Side chains of a minibinder against plant nuclear transport factor 2A

Our target is nuclear transport factor 2A from land plants, a member of the family that carries Ran into the nucleus. Its binding site is made mostly of strands and loops, with hydrophobic side chains flanked by polar and charged ones.

The target sequence: MDPDAVAKAFVEHYYSTFDANRPGLVSLYQEGSMLTFEGQKIQGSQNIVAKLTGLPFQQCKHNITTVDCQPSGPAGGMLVFVSGNLQLAGEQHALKFSQMFHLISNQGNYYVFNDIFRLNYA

Our starting minibinder, 68 residues long: SLSRREAARQERAARRELVRLAERFVELLAEYSRRGPNGPGSREIAAEMKAVFRAMERVDERIARLRQ

Predicted complex (target, then binder):
Amino acid sequence: MDPDAVAKAFVEHYYSTFDANRPGLVSLYQEGSMLTFEGQKIQGSQNIVAKLTGLPFQQCKHNITTVDCQPSGPAGGMLVFVSGNLQLAGEQHALKFSQMFHLISNQGNYYVFNDIFRLNYA
Amino acid sequence: SLSRREAARQERAARRELVRLAERFVELLAEYSRRGPNGPGSREIAAEMKAVFRAMERVDERIARLRQ
């Protein structure tokens, strides 16, 4: 399978789920998963999704600008680096963001093992 | 022309203001995240975040006018 195609499909699925049905993201994380969100570390799929659903914006749109992908080692994991703009409903200014996903395979599906999210302002 | 140079200076200042407002938004978001939506003061933080967005929109409008 083409790694770039896999990464692109994952990114499209992740953000469409985030923007449309954020609680559905729980299936993309596991108990061992970690999110660092603006420097705050959150571990576990339930805690991660609770954090994301508790953000002070519910309706939003991630507009993806770039997706980069490379292997994370011989065991079939992937690093995926995303940049784009986050547009909040009711707000005209879009916020630039970057996000790194460390994907690992589990029973033929990828899940997020590490996740780092940053809004970019400079 | 002097007018074009002045407009360029004002645009640079406006873009620096956008950076400052974005930094403020990020600070507020991080604090909101630590407290959670039901934490002490979280409603005030969310309100300030909305105010920062409105300020960014005003700066965007100013930049658009300067570029006309």
């Amino acid at each position: 399978m083409d790694p770039d195609a896999v990464a692109k499909a994952f990114v499209e699925h992740y953000y469409s789920t985030f923007d449309a049905n954020r609680p559905g993201l729980v299936s993309l994380y596991q108990e061992g998963s970690m999110l660092t969100f603006e420097g705050q570390k959150i571990q576990g799929s339930q805690n991660i999704v609770a954090k994301l659903t508790g953000l002070p914006f519910q309706q939003c749109k991630h507009n993806i600008t770039t997706v980069d992908c490379q292997p994370s080692g011989p065991a079939g994991g992937m690093l995926v680096f995303v940049s784009g703009n986050l547009q909040l409903a009711g707000e005209q200014h879009a916020l630039k963001f970057s996000q790194m996903f460390h994907l690992i395979s589990n029973q033929g599906n990828y899940y997020v093992f590490n996740d780092i999210f940053r809004l970019n302002y400079a | 022309s002097l007018s074009r140079r002045e407009a360029a200076r004002q645009e640079r200042a406006a873009r620096r203001e956008l950076v400052r407002l974005a930094e403020r938004f990020v600070e507020l978001l991080a604090e909101y995240s630590r407290r959670g939506p039901n934490g002490p003061g979280s409603r005030e933080i969310a309100a300030e975040m909305k105010a920062v967005f409105r300020a960014m929109e005003r700066v965007d409008e100013r930049i658009a006018r300067l570029r006309q």

The binder meets this site with two helices. The first runs from target Y121 across L119 and F37 toward P56 and K51, while the second lies mainly against target L88 through L95. All structures and outcomes here are computed, not measured, with each mutation judged by how a prediction model rates the interface. We compare every design with its parent, the best design up to that point.

1. We begin with Y32W, in the binder's first helix, where tyrosine rests against target L55 and P56. The mutation is predicted to impair binding. The model cannot place the binder with confidence, so we have no new contacts to read. Perhaps the larger indole ring fits poorly against this loop.

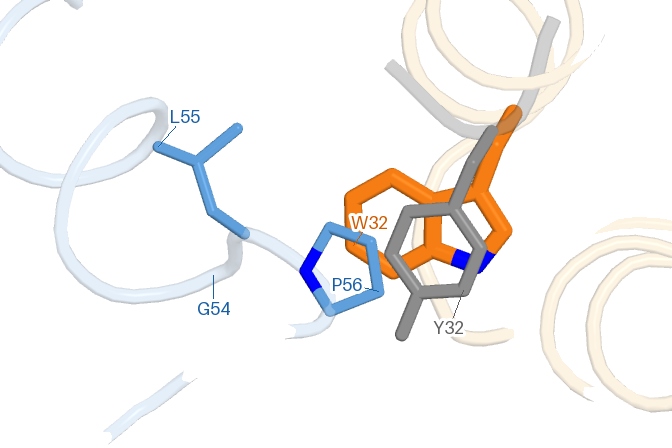
Y32W beside target G54, L55 and P56, with the old side chain in gray, the new one in orange and target residues in blue. Here and below, any dashes link polar atoms that lie close in one sampled model; a bond that most other predictions lack is treated as absent in the text.

2. A22D puts an aspartate where a first-helix alanine touches target Y121. The predicted effect is negative, and no reliable pose emerges. Aspartate holds its charge close to the backbone and is a poor helix former, and either property could be costly here.

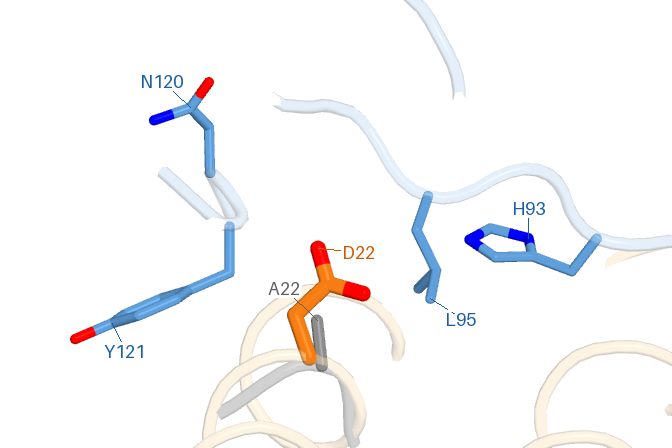
A22D laid onto the parent's pose, near target H93, L95 and Y121.

3. Binder L29 sits among target F37, P56 and L119, and L29A trims it to a methyl group. Predicted affinity falls. The binder's placement becomes uncertain, plausibly because alanine leaves too much of this hydrophobic patch uncovered.

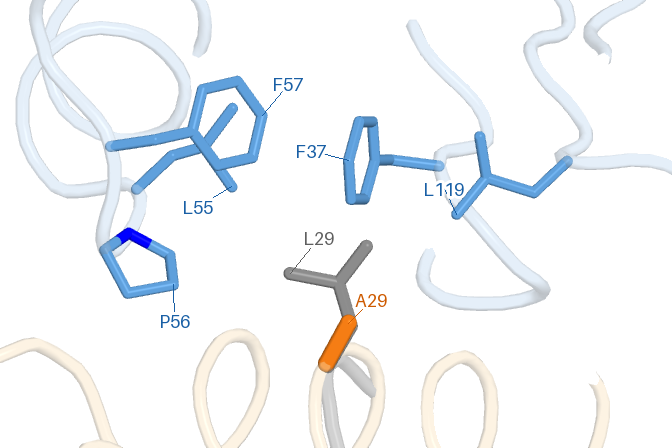
L29A superimposed on the parent's pose, with target F37, P56 and L119.

4. On the second helix, F53Q replaces a ring that contacts target L88, E91, H93 and L95. This design is inferior by the score and has no dependable pose. A flexible polar amide is probably a poor substitute for the broad nonpolar face of phenylalanine.

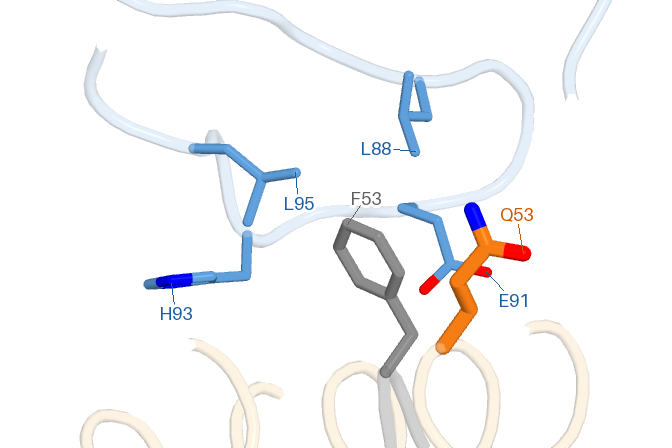
F53Q among target L88, E91, H93 and L95.

5. One turn along, methionine lies against target H93, and we try M56V. The mutation is predicted to be deleterious, so the starting design remains the parent. The modelled complex is too uncertain to interpret, but short, branched valine may lack methionine's reach.

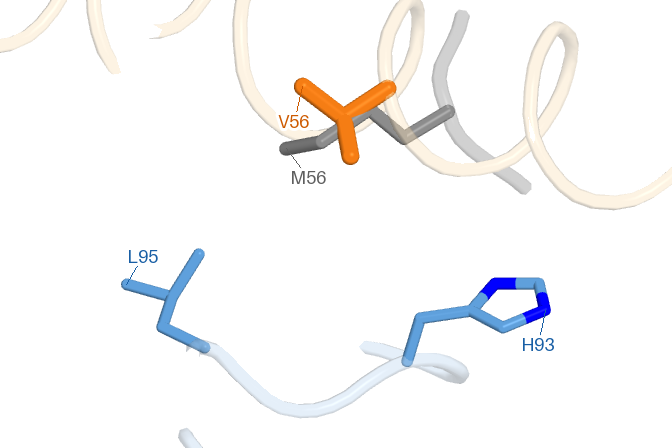
M56V next to target H93 and L95.

6. E57D shortens a second-helix glutamate that touches target Q92, hydrogen bonds to its backbone and sits near the like charge of E91. Predicted affinity rises sharply, and this design becomes the parent. Aspartate keeps those contacts, including the nearby charge, and adds a hydrogen bond to the backbone of target H93. Elsewhere, binder R34 gains a backbone hydrogen bond to target Q40. The shorter side chain seems to position its carboxylate better along the loop.

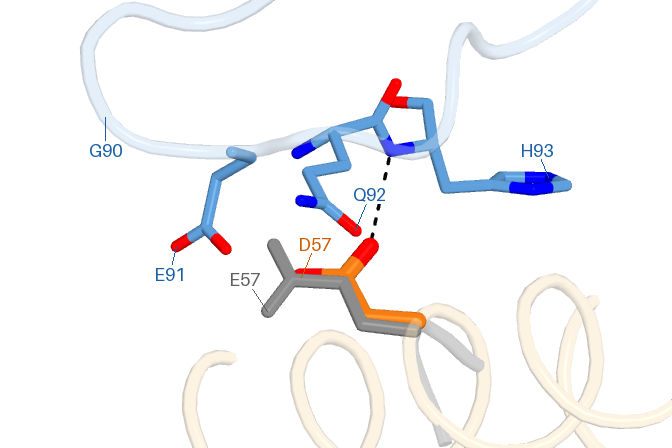
E57D beside target G90, E91, Q92 and H93.

7. With D57 in place, M56Y swaps the methionine against target H93 for an aromatic residue. The predicted effect is strongly negative, and the model finds no convincing arrangement. A rigid, bulky ring may not fit where methionine can bend.

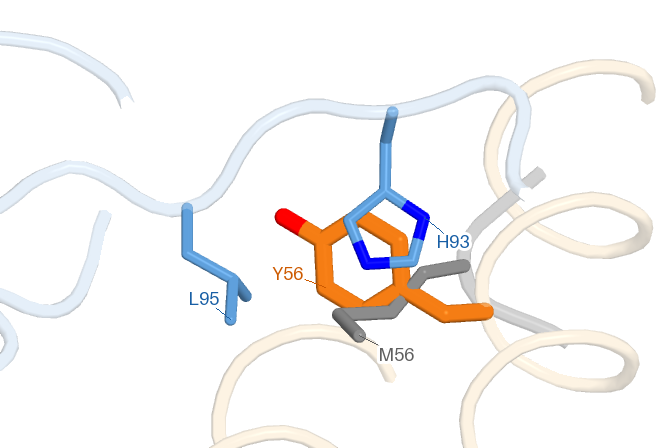
M56Y with target H93 and L95.

8. P37T changes a proline in the binder's loop that only grazes target G54. It is predicted to impair binding. Threonine hydrogen bonds to the G54 backbone, but binder Y32 loses contact with target L55, and the bond from binder R34 to target Q40 disappears. Proline's rigidity may help hold the neighboring helix end in position.

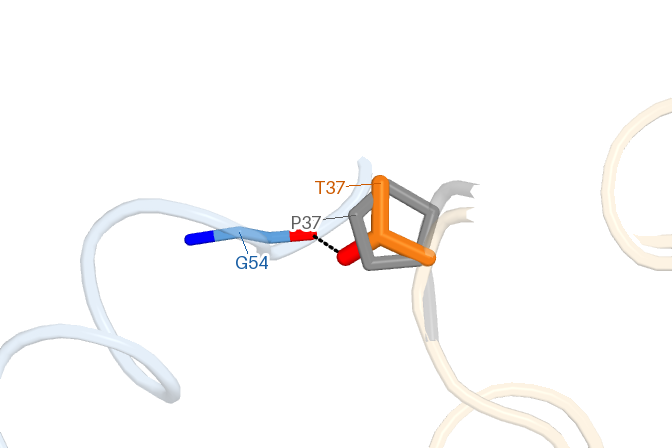
P37T near target G54.

9. A30H enlarges a first-helix alanine that sits just within reach of target E38. The mutation is predicted to be neutral, and we keep the parent. Histidine rests against E38 and hydrogen bonds to it. However, binder Y32 leaves target L55, and binder S33 loses its hydrogen bond to target Q40 and its backbone bond to K51. The gains and losses appear to cancel.

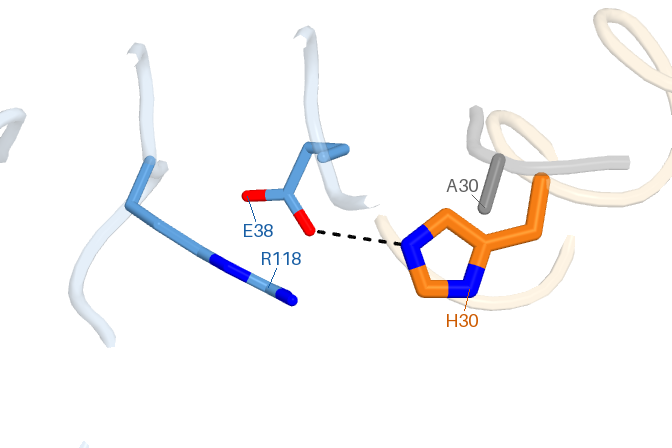
A30H alongside target E38 and R118.

10. Binder E23, in the first helix, leans on target Y121, and E23N makes it shorter and uncharged. Predicted affinity falls steeply. Asparagine hardly reaches the tyrosine, and binder V26 loses its contact with that residue too. This suggests that glutamate's length matters: even a charged side chain offers a stretch of carbon for packing.

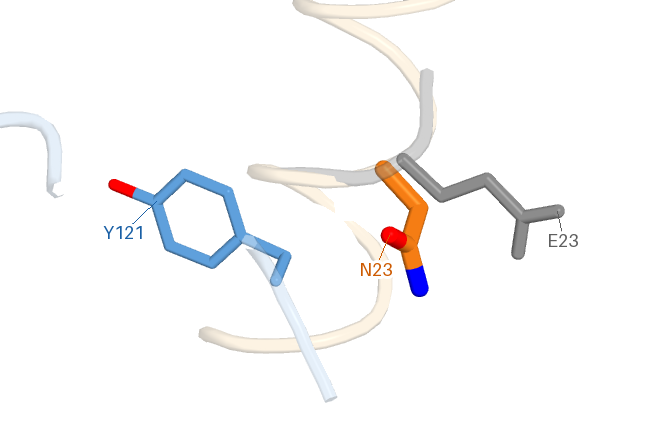
E23N beside target Y121.

11. D60E lengthens a second-helix aspartate that both touches target H93 and hydrogen bonds to it. By the score, the design is far inferior. Glutamate makes the same kinds of contact, so the contacts alone do not explain the drop.

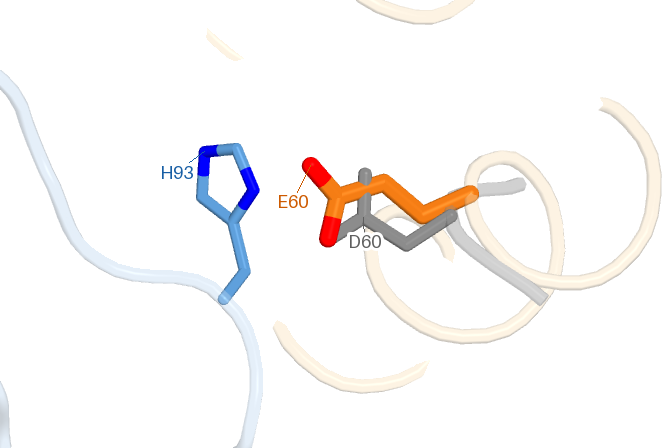
D60E next to target H93.

12. With A22E, we return to the alanine beside target Y121. This mutation is predicted to improve binding, and we carry it forward. Glutamate still touches Y121, and adds a hydrogen bond to target H93 and a salt bridge with K96, although the contacts of binder Y32 with target L55 and binder R34 with target Q40 are lost. Its extra methylene probably reaches partners that aspartate cannot, though A22D was tested on a different parent.

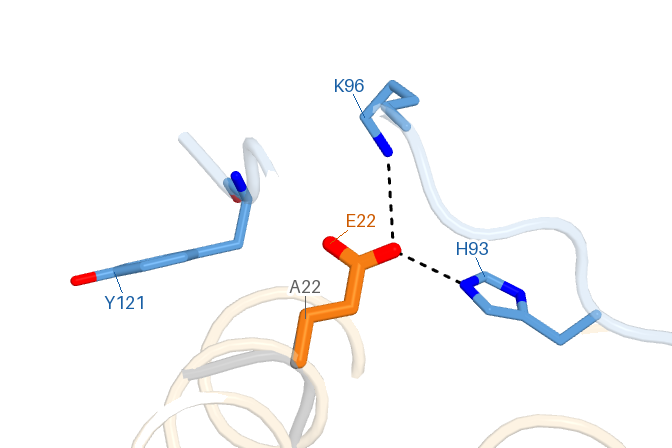
A22E among target H93, K96 and Y121.

13. N38D introduces a charge at a binder loop position with no lasting target contact. Predicted affinity is essentially unchanged, and the parent stays. Aspartate finds no steady partner either, which probably explains the indifference.

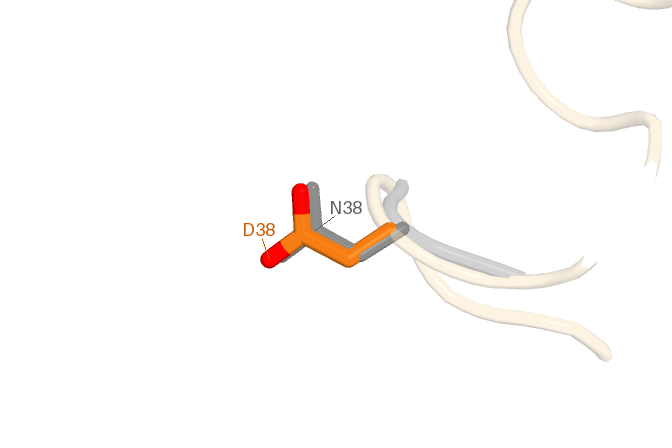
N38D, with no target residue close enough to draw.

14. L29V places a smaller branched residue where leucine meets target F37, P56 and L119. The predicted effect is neutral, so we retain leucine. Valine keeps F37 and L119 but gives up P56, and binder F25 loses contact with target L119. Valine apparently supplies enough hydrophobic bulk where alanine does not.

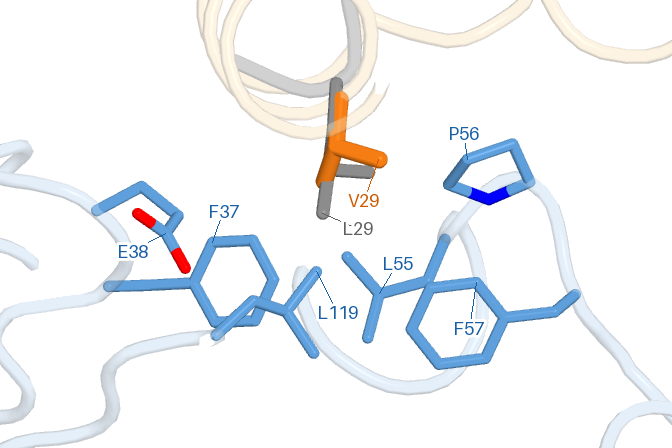
L29V facing target F37, P56 and L119.

15. M56H puts an imidazole in place of the methionine next to target H93. It is predicted to be strongly deleterious, and the binder has no trustworthy placement. Taken with valine and tyrosine, this suggests a preference for a long, flexible, nonpolar side chain.

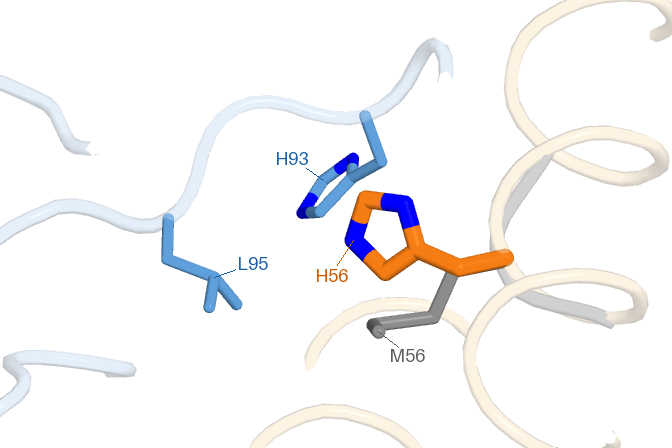
M56H laid onto the parent's pose, near target H93 and L95.

16. L29Y brings an aromatic ring to leucine's place among target F37, P56 and L119. The design is inferior by the score. Tyrosine keeps those neighbors and also reaches target E38 and F57, while binder P37 settles against target G54. The added contacts do not explain the decline, though crowding or partial burial of the hydroxyl might.

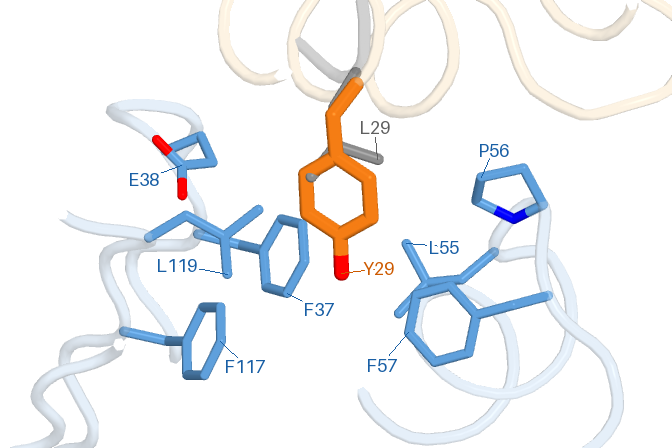
L29Y with target F37, E38, P56, F57 and L119.

17. V26R replaces a first-helix valine that lies across target L119 and Y121. The mutation is predicted to impair binding severely. Arginine retains Y121 and forms a salt bridge with target E38, and binder E22 gains packing against target H93. But arginine also loses L119 and presses against the positive charge of target R118, costs that probably outweigh those gains.

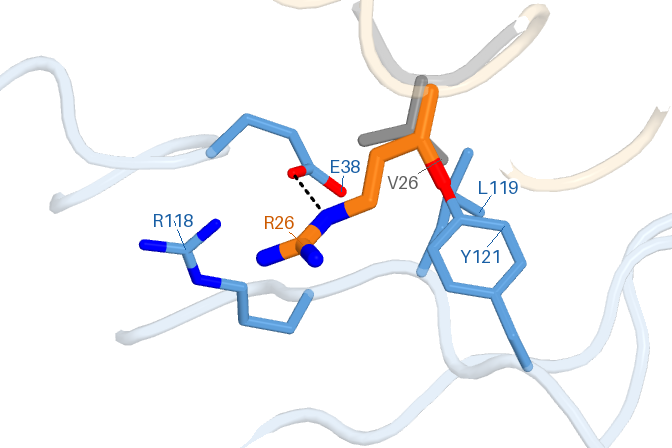
V26R among target E38, R118, L119 and Y121.

18. S33D changes a first-helix serine that touches target F37, hydrogen bonds to Q40 and K51, and also bonds to K51 through its backbone. The predicted effect is large and negative. Aspartate exchanges all of this for a salt bridge with K51. The small hydroxyl, able both to donate and to accept hydrogen bonds, seems better suited to this spot.

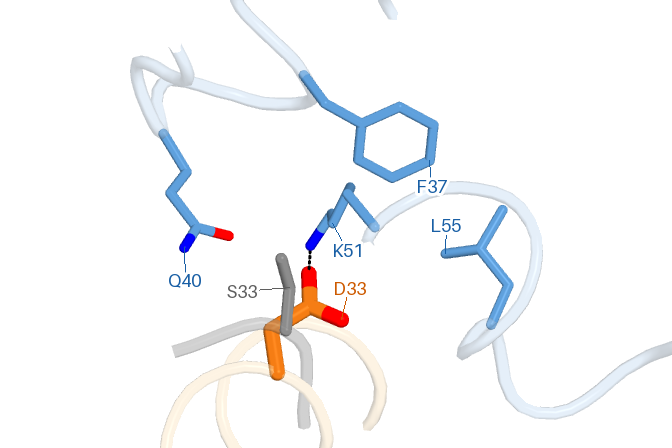
S33D near target F37, Q40, K51 and L55.

The best of the series is design 12, which carries E57D and A22E. It is far superior to the start by the score, and its interface is predicted with confidence.

Its sequence: SLSRREAARQERAARRELVRLEERFVELLAEYSRRGPNGPGSREIAAEMKAVFRAMDRVDERIARLRQ

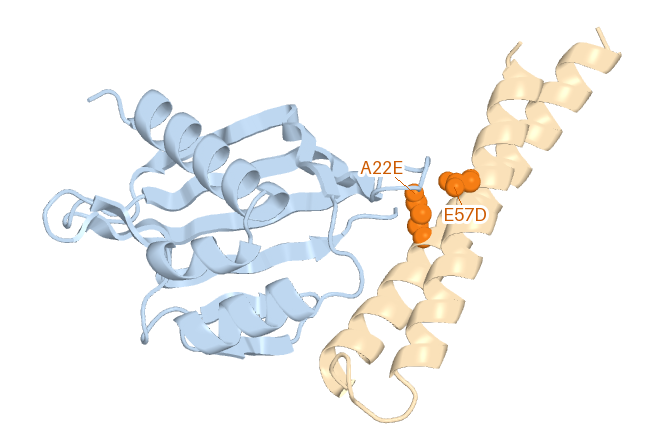
The whole final complex, with the target in pale blue, the binder in pale orange and the A22E and E57D side chains as orange spheres.

So what does this target want from a binder? The predictions favor a closely fitted hydrophobic core. Binder F25, V26 and L29 cover target L119 and its neighbors, with leucine or valine acceptable at 29. Binder F53 and the flexible M56 lie against target H93, Y32 against target P56, and the long E23 against target Y121.

Around that core, the predictions favor polar side chains of particular lengths. On the binder, that means aspartate at 57 for the backbone of target Q92 and H93, aspartate at 60 for H93, glutamate at 22 for H93 and K96, and serine at 33 for Q40 and K51. In the binder's loop, proline is preferred to threonine at 37, while 38 tolerates asparagine or aspartate.

The predictions disfavor stripping down the binder's core or making it polar, adding bulkier rings at 29, 32 or 56, and placing a positive charge beside target R118. In these models, a new hydrogen bond or salt bridge pays off only when the mutated residue keeps its existing contacts, and even then losses nearby can cancel the gain.